The target is a bacterial acyl carrier protein.

Target sequence: MSTSDTVRSILVSKVYVEVPINEMDDDAGLRDDFGVDSLGFVELRAQLEDTFGIEIEDDDFNADNFSTIANIVGYVDRVKNGDAVGAPSTAQNT

Starting nanobody, numbered sequentially along the chain: QVQLVESGGGLVQVGGSLRLSCVVSGSDASLLIIGWYRQAPGKRREMVADILMDWFENYAGSVKGRFTISRDNAKKTSYLQMNNVKPEDTGVYYCRLFSRGIYWGQGTQVTVSS

Computed backbone of the complex, before any changes:
Amino acid sequence: MSTSDTVRSILVSKVYVEVPINEMDDDAGLRDDFGVDSLGFVELRAQLEDTFGIEIEDDDFNADNFSTIANIVGYVDRVKNGDAVGAPSTAQNT
Amino acid sequence: QVQLVESGGGLVQVGGSLRLSCVVSGSDASLLIIGWYRQAPGKRREMVADILMDWFENYAGSVKGRFTISRDNAKKTSYLQMNNVKPEDTGVYYCRLFSRGIYWGQGTQVTVSS
Repeated sequence: MSTSDTVRSILVSKVYVEVPINEMDDDAGLRDDFGVDSLGFVELRAQLEDTFGIEIEDDDFNADNFSTIANIVGYVDRVKNGDAVGAPSTAQNT
Repeated sequence: QVQLVESGGGLVQVGGSLRLSCVVSGSDASLLIIGWYRQAPGKRREMVADILMDWFENYAGSVKGRFTISRDNAKKTSYLQMNNVKPEDTGVYYCRLFSRGIYWGQGTQVTVSS
């Protein structure tokens, strides 16, 4: 499943957003369009960490990364690919 | 030990202004959500405003446009600016911290007189 599909599932099943998944525009605001409150954002952070096996630092828990589904997906994909914390690598041995 | 100390309560006339402060001490953890709650006699404690980190403010509908929450992370202090106060704003105002646990201050009385 795509990162976007997984984020939408979390919003419905764990954060309890009442907007149907098929009506969730990637660029809509989690606050203003989906009604996510302070505890909802804290729960979302925890669910993203658990589901994607990542650690979201306090400095990354901000409006730039969390305002829309597109922002969240972009952030999660960058972290999964190691841009924020370094990618796992296999040392090249001969 | 985490401690929250509210100040700035008192008597204020209808239509007036008051600023409450909450100082957090003893916390080594991130101050995720700092909030203000109030309780009138015989009523349940209700949320007035909170702020997540430094970017996400929420207000009860009854105070929106009249009250403003802010925080100064260097001073570990939250402020509640109360403008155009009404009689129904009377009550004990509590600061609340959501961090590694939930912590409450002792409260400060606000009384709105006509």

Every structure and binding outcome here comes from a prediction, and none has been measured.

## Trial 1: I33A + D50H

With I33A + D50H, the nanobody is predicted to bind much more weakly than the starting design, our first reference. In the reference, Ile33 in CDR1 rests against target Ser38, and Asp50 in CDR2 hydrogen-bonds to the same serine. One mutation strips away nonpolar surface and the other replaces a carboxylate with a ring. The variant cannot be placed reliably on the target, and the pair does not tell us which mutation is responsible.

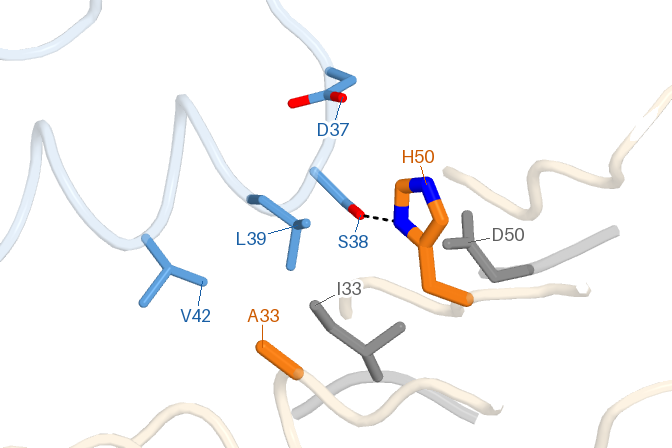
I33A and D50H near target Asp37, Ser38, Leu39 and Val42, with old side chains gray, new ones orange and target residues blue. In every panel, a dashed line is a polar contact in that particular model; a bond that most other predictions lack is treated as absent in the text.

## Trial 2: I33T + F56Q

The pair I33T + F56Q is predicted to be harmful. Binder Phe56 lies across target Arg31, Asp37, Ser38 and Phe41, whereas Gln56 offers only a backbone hydrogen bond to Arg31. Binder Thr33 just grazes target Ser38 and Phe61. The nanobody shifts, giving its Met53 new partners but breaking the hydrogen bond from its Ser30 to target Asp58. Both mutations trade nonpolar surface for polar groups, which probably loosens the fit.

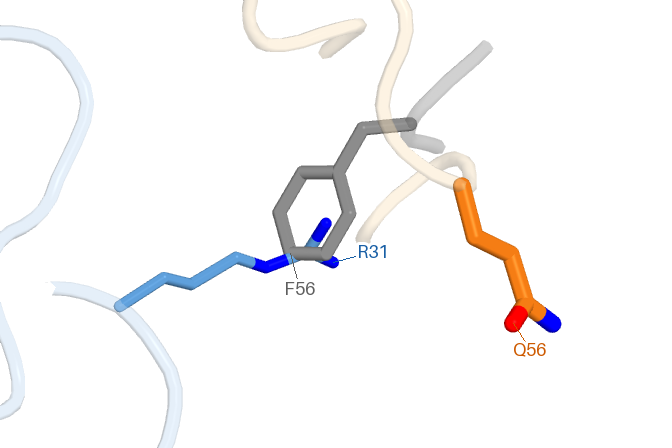
F56Q beside target Arg31, with the old binder superimposed on the new pose.

## Trial 3: S30R + L52T

S30R + L52T gives a nanobody predicted to bind more weakly. Binder Arg30 exchanges the serine's hydrogen bond to target Asp58 for a salt bridge to Glu49, but lies against the target's positively charged Arg45. Binder Thr52 gains a hydrogen bond to target Ser38 and gives up the leucine's contact with Phe41. Hydrogen bonds from binder Asp50 and Trp55 also disappear, so the new polar contacts seem not to cover their cost.

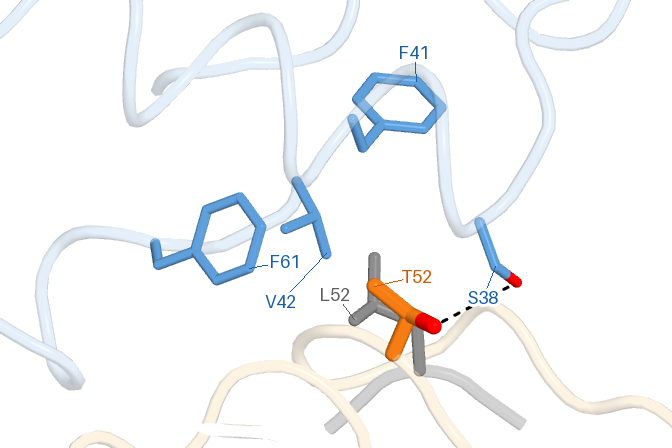
L52T among target Ser38, Phe41, Val42 and Phe61.

## Trial 4: W55I

On its own, W55I is predicted to be very harmful. Binder Trp55 in CDR2 touches target Phe41, Phe61, Asn62, Ala63 and Phe66, and hydrogen-bonds to the backbone of Phe61. With isoleucine, no dependable complex emerges. Hydrophobicity alone appears insufficient here, since a short branched chain has neither the indole's broad face nor its hydrogen-bond donor.

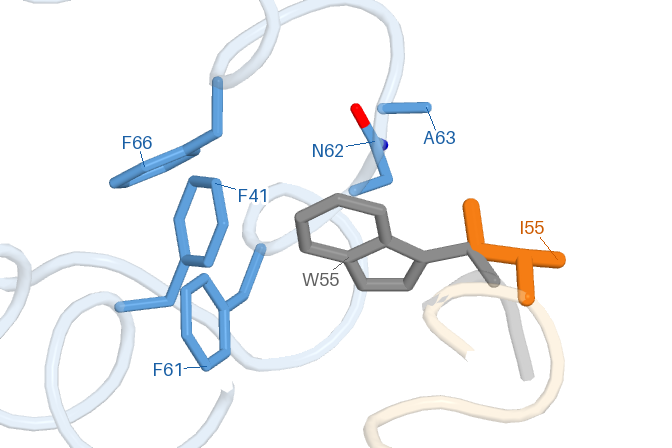
W55I laid onto the earlier design's pose, with target Phe41, Phe61, Asn62, Ala63 and Phe66.

## Trial 5: D50T

The D50T variant is predicted to bind more weakly. Binder Thr50 hardly reaches target Ser38, to which the aspartate hydrogen-bonds, and binder Asn58 loses its own bond to that serine. Threonine has a hydroxyl, so the difficulty is probably one of reach or geometry. The starting design remains the reference.

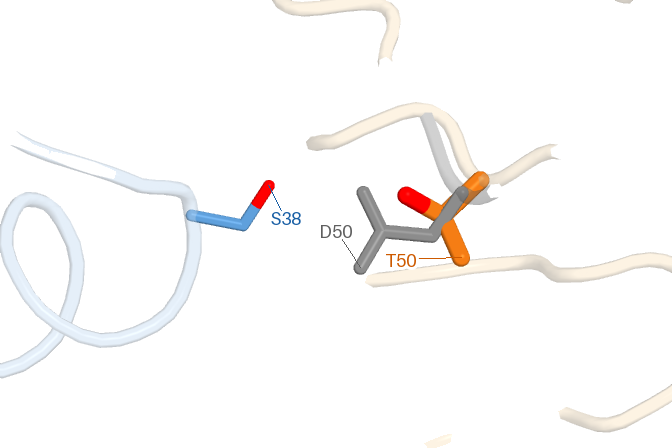
D50T next to target Ser38.

## Trial 6: I33L + N58D

With I33L + N58D, the nanobody is predicted to bind more tightly, and this variant becomes the reference. Where binder Ile33 meets only target Ser38, leucine also reaches Leu39 and Val42, plausibly because it branches farther from the backbone. The binder's new Asp58 keeps the hydrogen bond to target Ser38, adds another to that residue's backbone, and forms a salt bridge with target Arg31.

Ser38 sits at the start of a target helix, where exposed backbone amides often welcome a carboxylate. Elsewhere, binder Leu32 gains contact with target Phe61 while binder Trp55 loses its hydrogen bond. Both mutations make chemical sense, but their contributions cannot be separated.

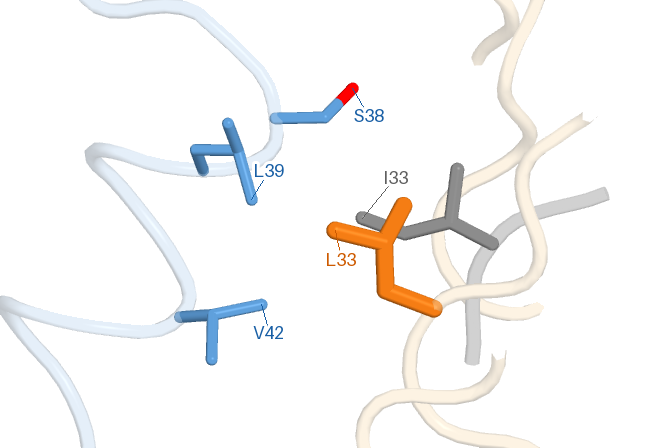
I33L beside target Ser38, Leu39 and Val42.

## Trial 7: W55I

Made in the new reference, W55I is again predicted to be very harmful. Binder Trp55 now lacks its hydrogen bond but still lies against target Phe41, Asn62, Ala63 and Phe66. The isoleucine variant has no trustworthy placement, which suggests that the ring's size and shape matter even without that bond.

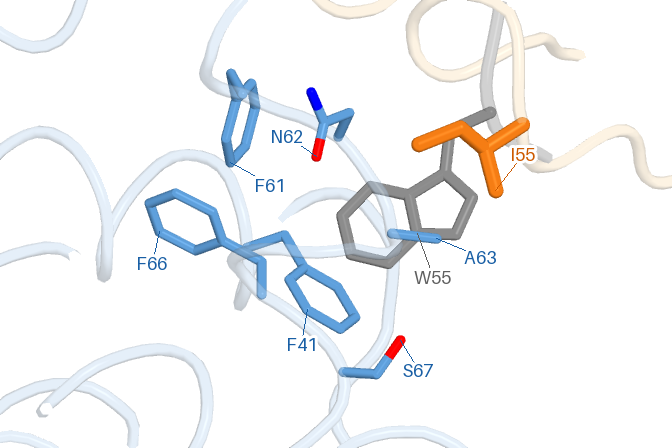
W55I with target Phe41, Phe61, Asn62, Ala63, Phe66 and Ser67.

## Trial 8: M53H + F56R

The M53H + F56R variant is predicted to bind far more weakly. Binder His53 replaces the methionine's packing against target Asp58 with a hydrogen bond to its backbone. Binder Arg56 loses the phenylalanine's contacts with target Ser38 and Phe41 and brings a positive charge up to target Arg31. The neighboring binder residues Glu57 and Asp58 each lose a hydrogen bond. Repulsion and lost aromatic packing are plausible causes, though His53 may contribute.

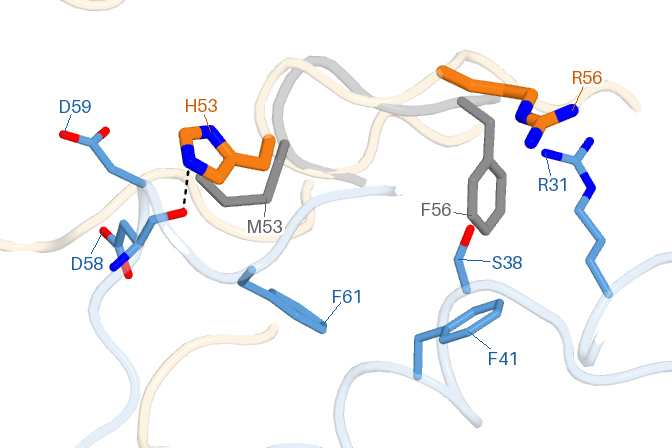
M53H and F56R with target Arg31, Ser38, Phe41, Asp58, Asp59 and Phe61.

## Trial 9: D50H

D50H alone is predicted to be helpful and is carried into the reference. Binder His50 preserves the hydrogen bond to target Ser38 and lays its ring against Leu39. That added packing may outweigh the costs: binder Asp58 loses its salt bridge and sits near the like-charged target Asp37, and binder Phe98 leaves target Val42.

The same mutation is part of the unfavorable pair in trial 1. Either Ala33 is the problem there, or histidine needs the setting that binder Leu33 and Asp58 now provide.

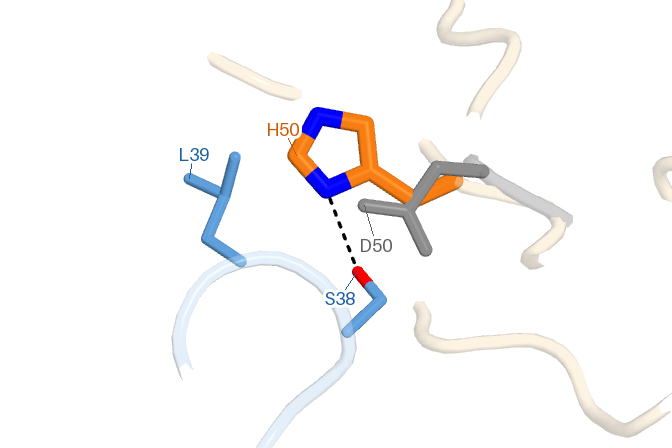
D50H beside target Ser38 and Leu39.

## Trial 10: F56L + D58S

Together, F56L + D58S are predicted to be strongly harmful. Binder Leu56 still touches target Arg31 and Phe41 but no longer covers Asp37 or Ser38. Binder Ser58 removes the negative charge near target Asp37, yet forfeits both hydrogen bonds to Ser38. Each mutation loosens the hold on that target serine, which probably costs more than the relief of repulsion returns.

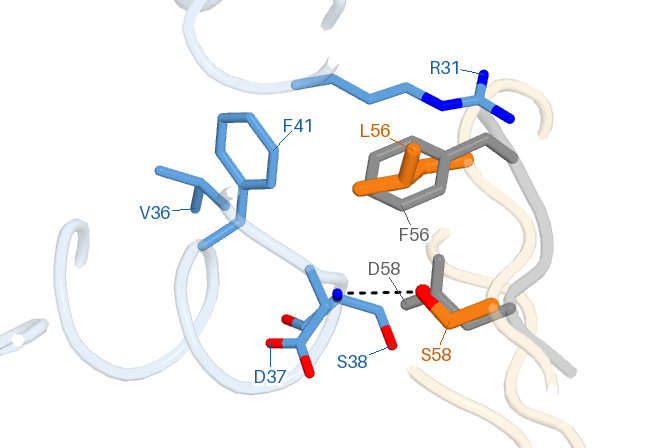
F56L and D58S with target Arg31, Val36, Asp37, Ser38 and Phe41.

## Trial 11: L33S + D58L

A nanobody carrying L33S + D58L is predicted to bind much more weakly. Its position on the target is too uncertain to read, so we can reason only from the reference. A small polar serine replaces the leucine lying against target Ser38, Leu39 and Val42, while a nonpolar leucine replaces the carboxylate bonded to Ser38. Either mismatch could be enough.

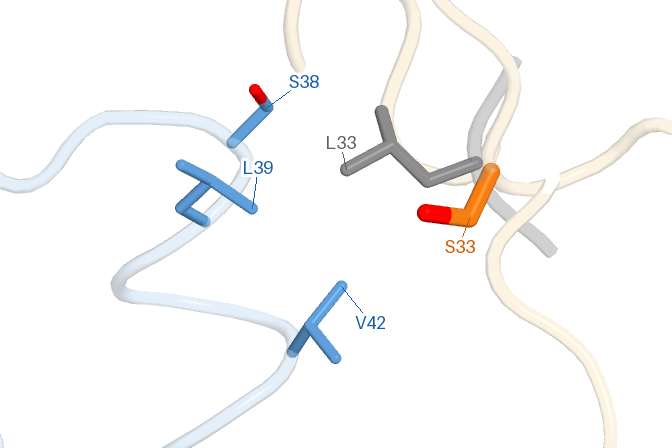
L33S laid onto the earlier design's pose, with target Ser38, Leu39 and Val42.

## Trial 12: W55I

With binder His50 in place, W55I is still predicted to be very harmful. The tryptophan covers target Phe41, Asn62, Ala63 and Phe66, and its replacement again leaves no credible bound arrangement. The gains around target Ser38 apparently cannot stand in for this part of the interface.

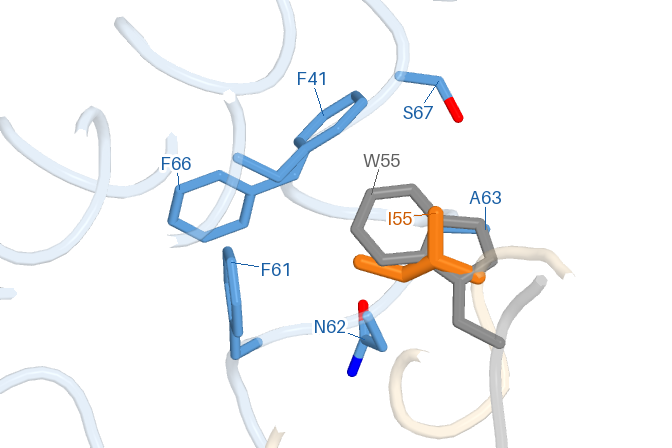
W55I among target Phe41, Phe61, Asn62, Ala63, Phe66 and Ser67.

## Trial 13: L32I + F98I

L32I + F98I yields a nanobody predicted to bind more tightly, and both mutations join the reference. Binder Leu32 touches target Val42, Arg45 and Phe61, whereas Ile32 keeps Phe61 and exchanges the other two for target Asp58. In CDR3, Phe98 rests on target Leu39, while the smaller Ile98 only brushes Leu39 and Val42. These contacts do not explain the gain, and neither mutation is tested alone.

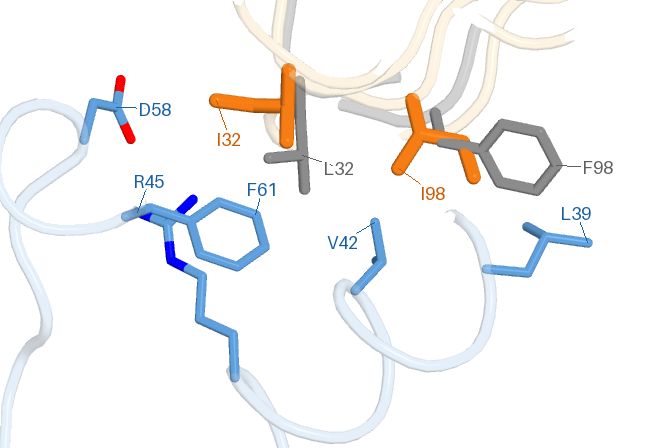
L32I and F98I with target Leu39, Val42, Arg45, Asp58 and Phe61.

## Trial 14: L33F

The single mutation L33F is predicted to be highly harmful. Binder Phe33 meets target Ser38, Leu39 and Val42, just as leucine does. Elsewhere, binder Ile98 gains packing against target Val42 and binder Met53 loses it against target Asp58. So large an effect is not evident from the contacts, although a bulky, rigid ring may fit this helix face less comfortably.

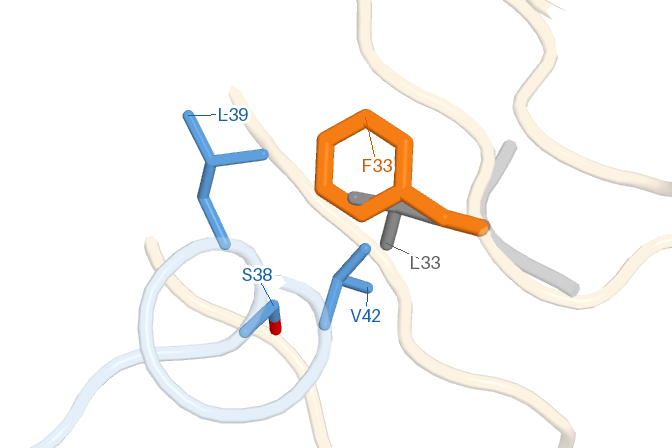
L33F against target Ser38, Leu39 and Val42.

## Trial 15: L33M + E57L

With L33M + E57L, the nanobody is predicted to bind far more weakly. Binder Met33 retains target Ser38 and Leu39 but misses Val42, and binder Leu57 loses the glutamate's glancing contact with target Arg31. Binder His50 no longer hydrogen-bonds to target Ser38, and binder Trp55 trades target Phe66 for packing and a hydrogen bond at Phe61. This wider rearrangement may underlie the loss, but it cannot be assigned to one mutation.

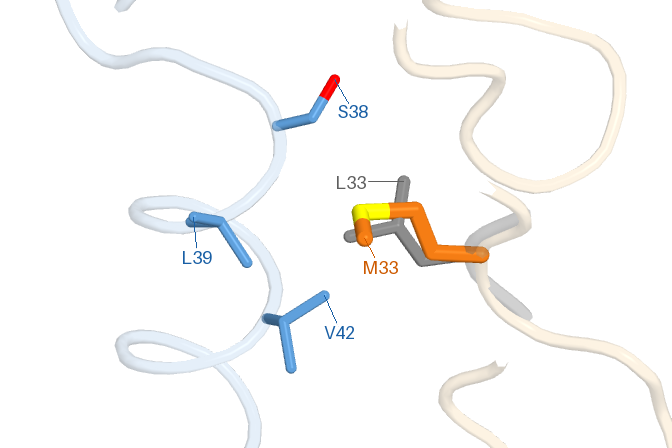
L33M near target Ser38, Leu39 and Val42.

## Trial 16: S30T + L52Y

The combination S30T + L52Y is predicted to be very harmful. In the reference, binder Ser30 hydrogen-bonds to target Asp58, and binder Leu52 nestles among target Ser38, Phe41 and Phe61. Threonine keeps a hydroxyl, whereas tyrosine adds considerable bulk, so crowding at position 52 is a reasonable guess. Without a reliable model of this complex or either single mutant, it remains a guess.

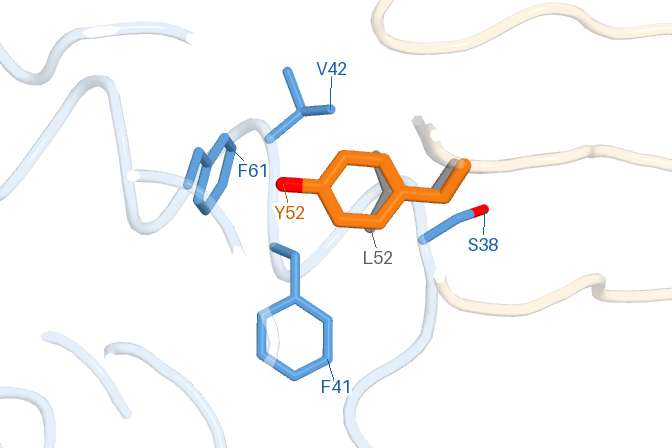
L52Y among target Ser38, Phe41, Val42 and Phe61.

## Trial 17: I32H + H50K

The I32H + H50K variant is predicted to bind much more weakly, so the reference stands. Binder His32 puts a polar ring where isoleucine touches target Asp58 and Phe61. Binder Lys50 puts a flexible, charged chain where histidine bonds to target Ser38 and leans on Leu39. Either could disturb the fit, but the variant finds no convincing orientation in which to check.

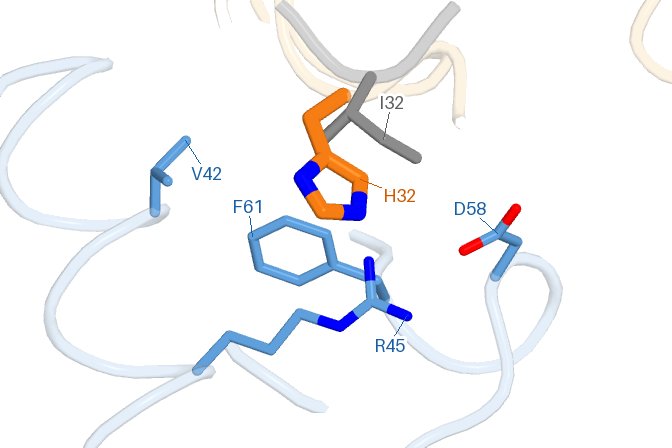
I32H with target Val42, Arg45, Asp58 and Phe61.

## The final design

The best design is the reference from trial 13, carrying L32I + I33L + D50H + N58D + F98I. It is predicted to bind much more tightly than the starting nanobody, and its interface is modelled with confidence.

Final sequence: QVQLVESGGGLVQVGGSLRLSCVVSGSDASLILIGWYRQAPGKRREMVAHILMDWFEDYAGSVKGRFTISRDNAKKTSYLQMNNVKPEDTGVYYCRLISRGIYWGQGTQVTVSS

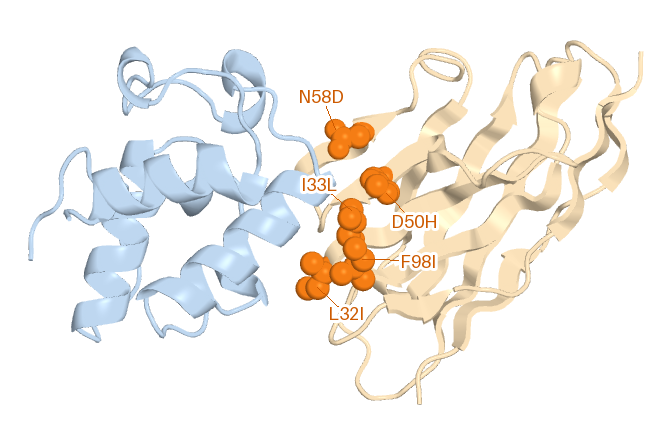
The whole final complex, with the target pale blue, the binder pale orange and side chains that differ from the start as orange spheres.

## What this target wants

The predictions favor a binder that surrounds target Ser38 with hydrogen bonds and covers the nonpolar surface beside it, mainly through CDR1 and CDR2. Binder His50 and Asp58 supply those bonds, with the histidine also touching target Leu39 and the aspartate reaching the serine's backbone. Binder Ser30 adds a hydrogen bond to the target's own Asp58.

For packing, the clearest preference is tryptophan at binder position 55, against target Phe41, Asn62, Ala63 and Phe66. The predictions also favor leucine at binder position 33, along target Leu39 and Val42. Phenylalanine at 56 and leucine at 52 cover target Ser38 and Phe41, and isoleucines at 32 and 98 are favored together. The evidence for these last four binder positions, as for 30 and 58, comes only from paired mutations.

Single mutations argue against isoleucine at binder position 55, phenylalanine at 33 and threonine at 50. Less directly, the pairs argue against positive charges beside target Arg31 or Arg45, small or polar replacements for the nonpolar contacts, extra bulk at binder position 52, and side chains at binder position 58 that give up the hydrogen bonds to target Ser38.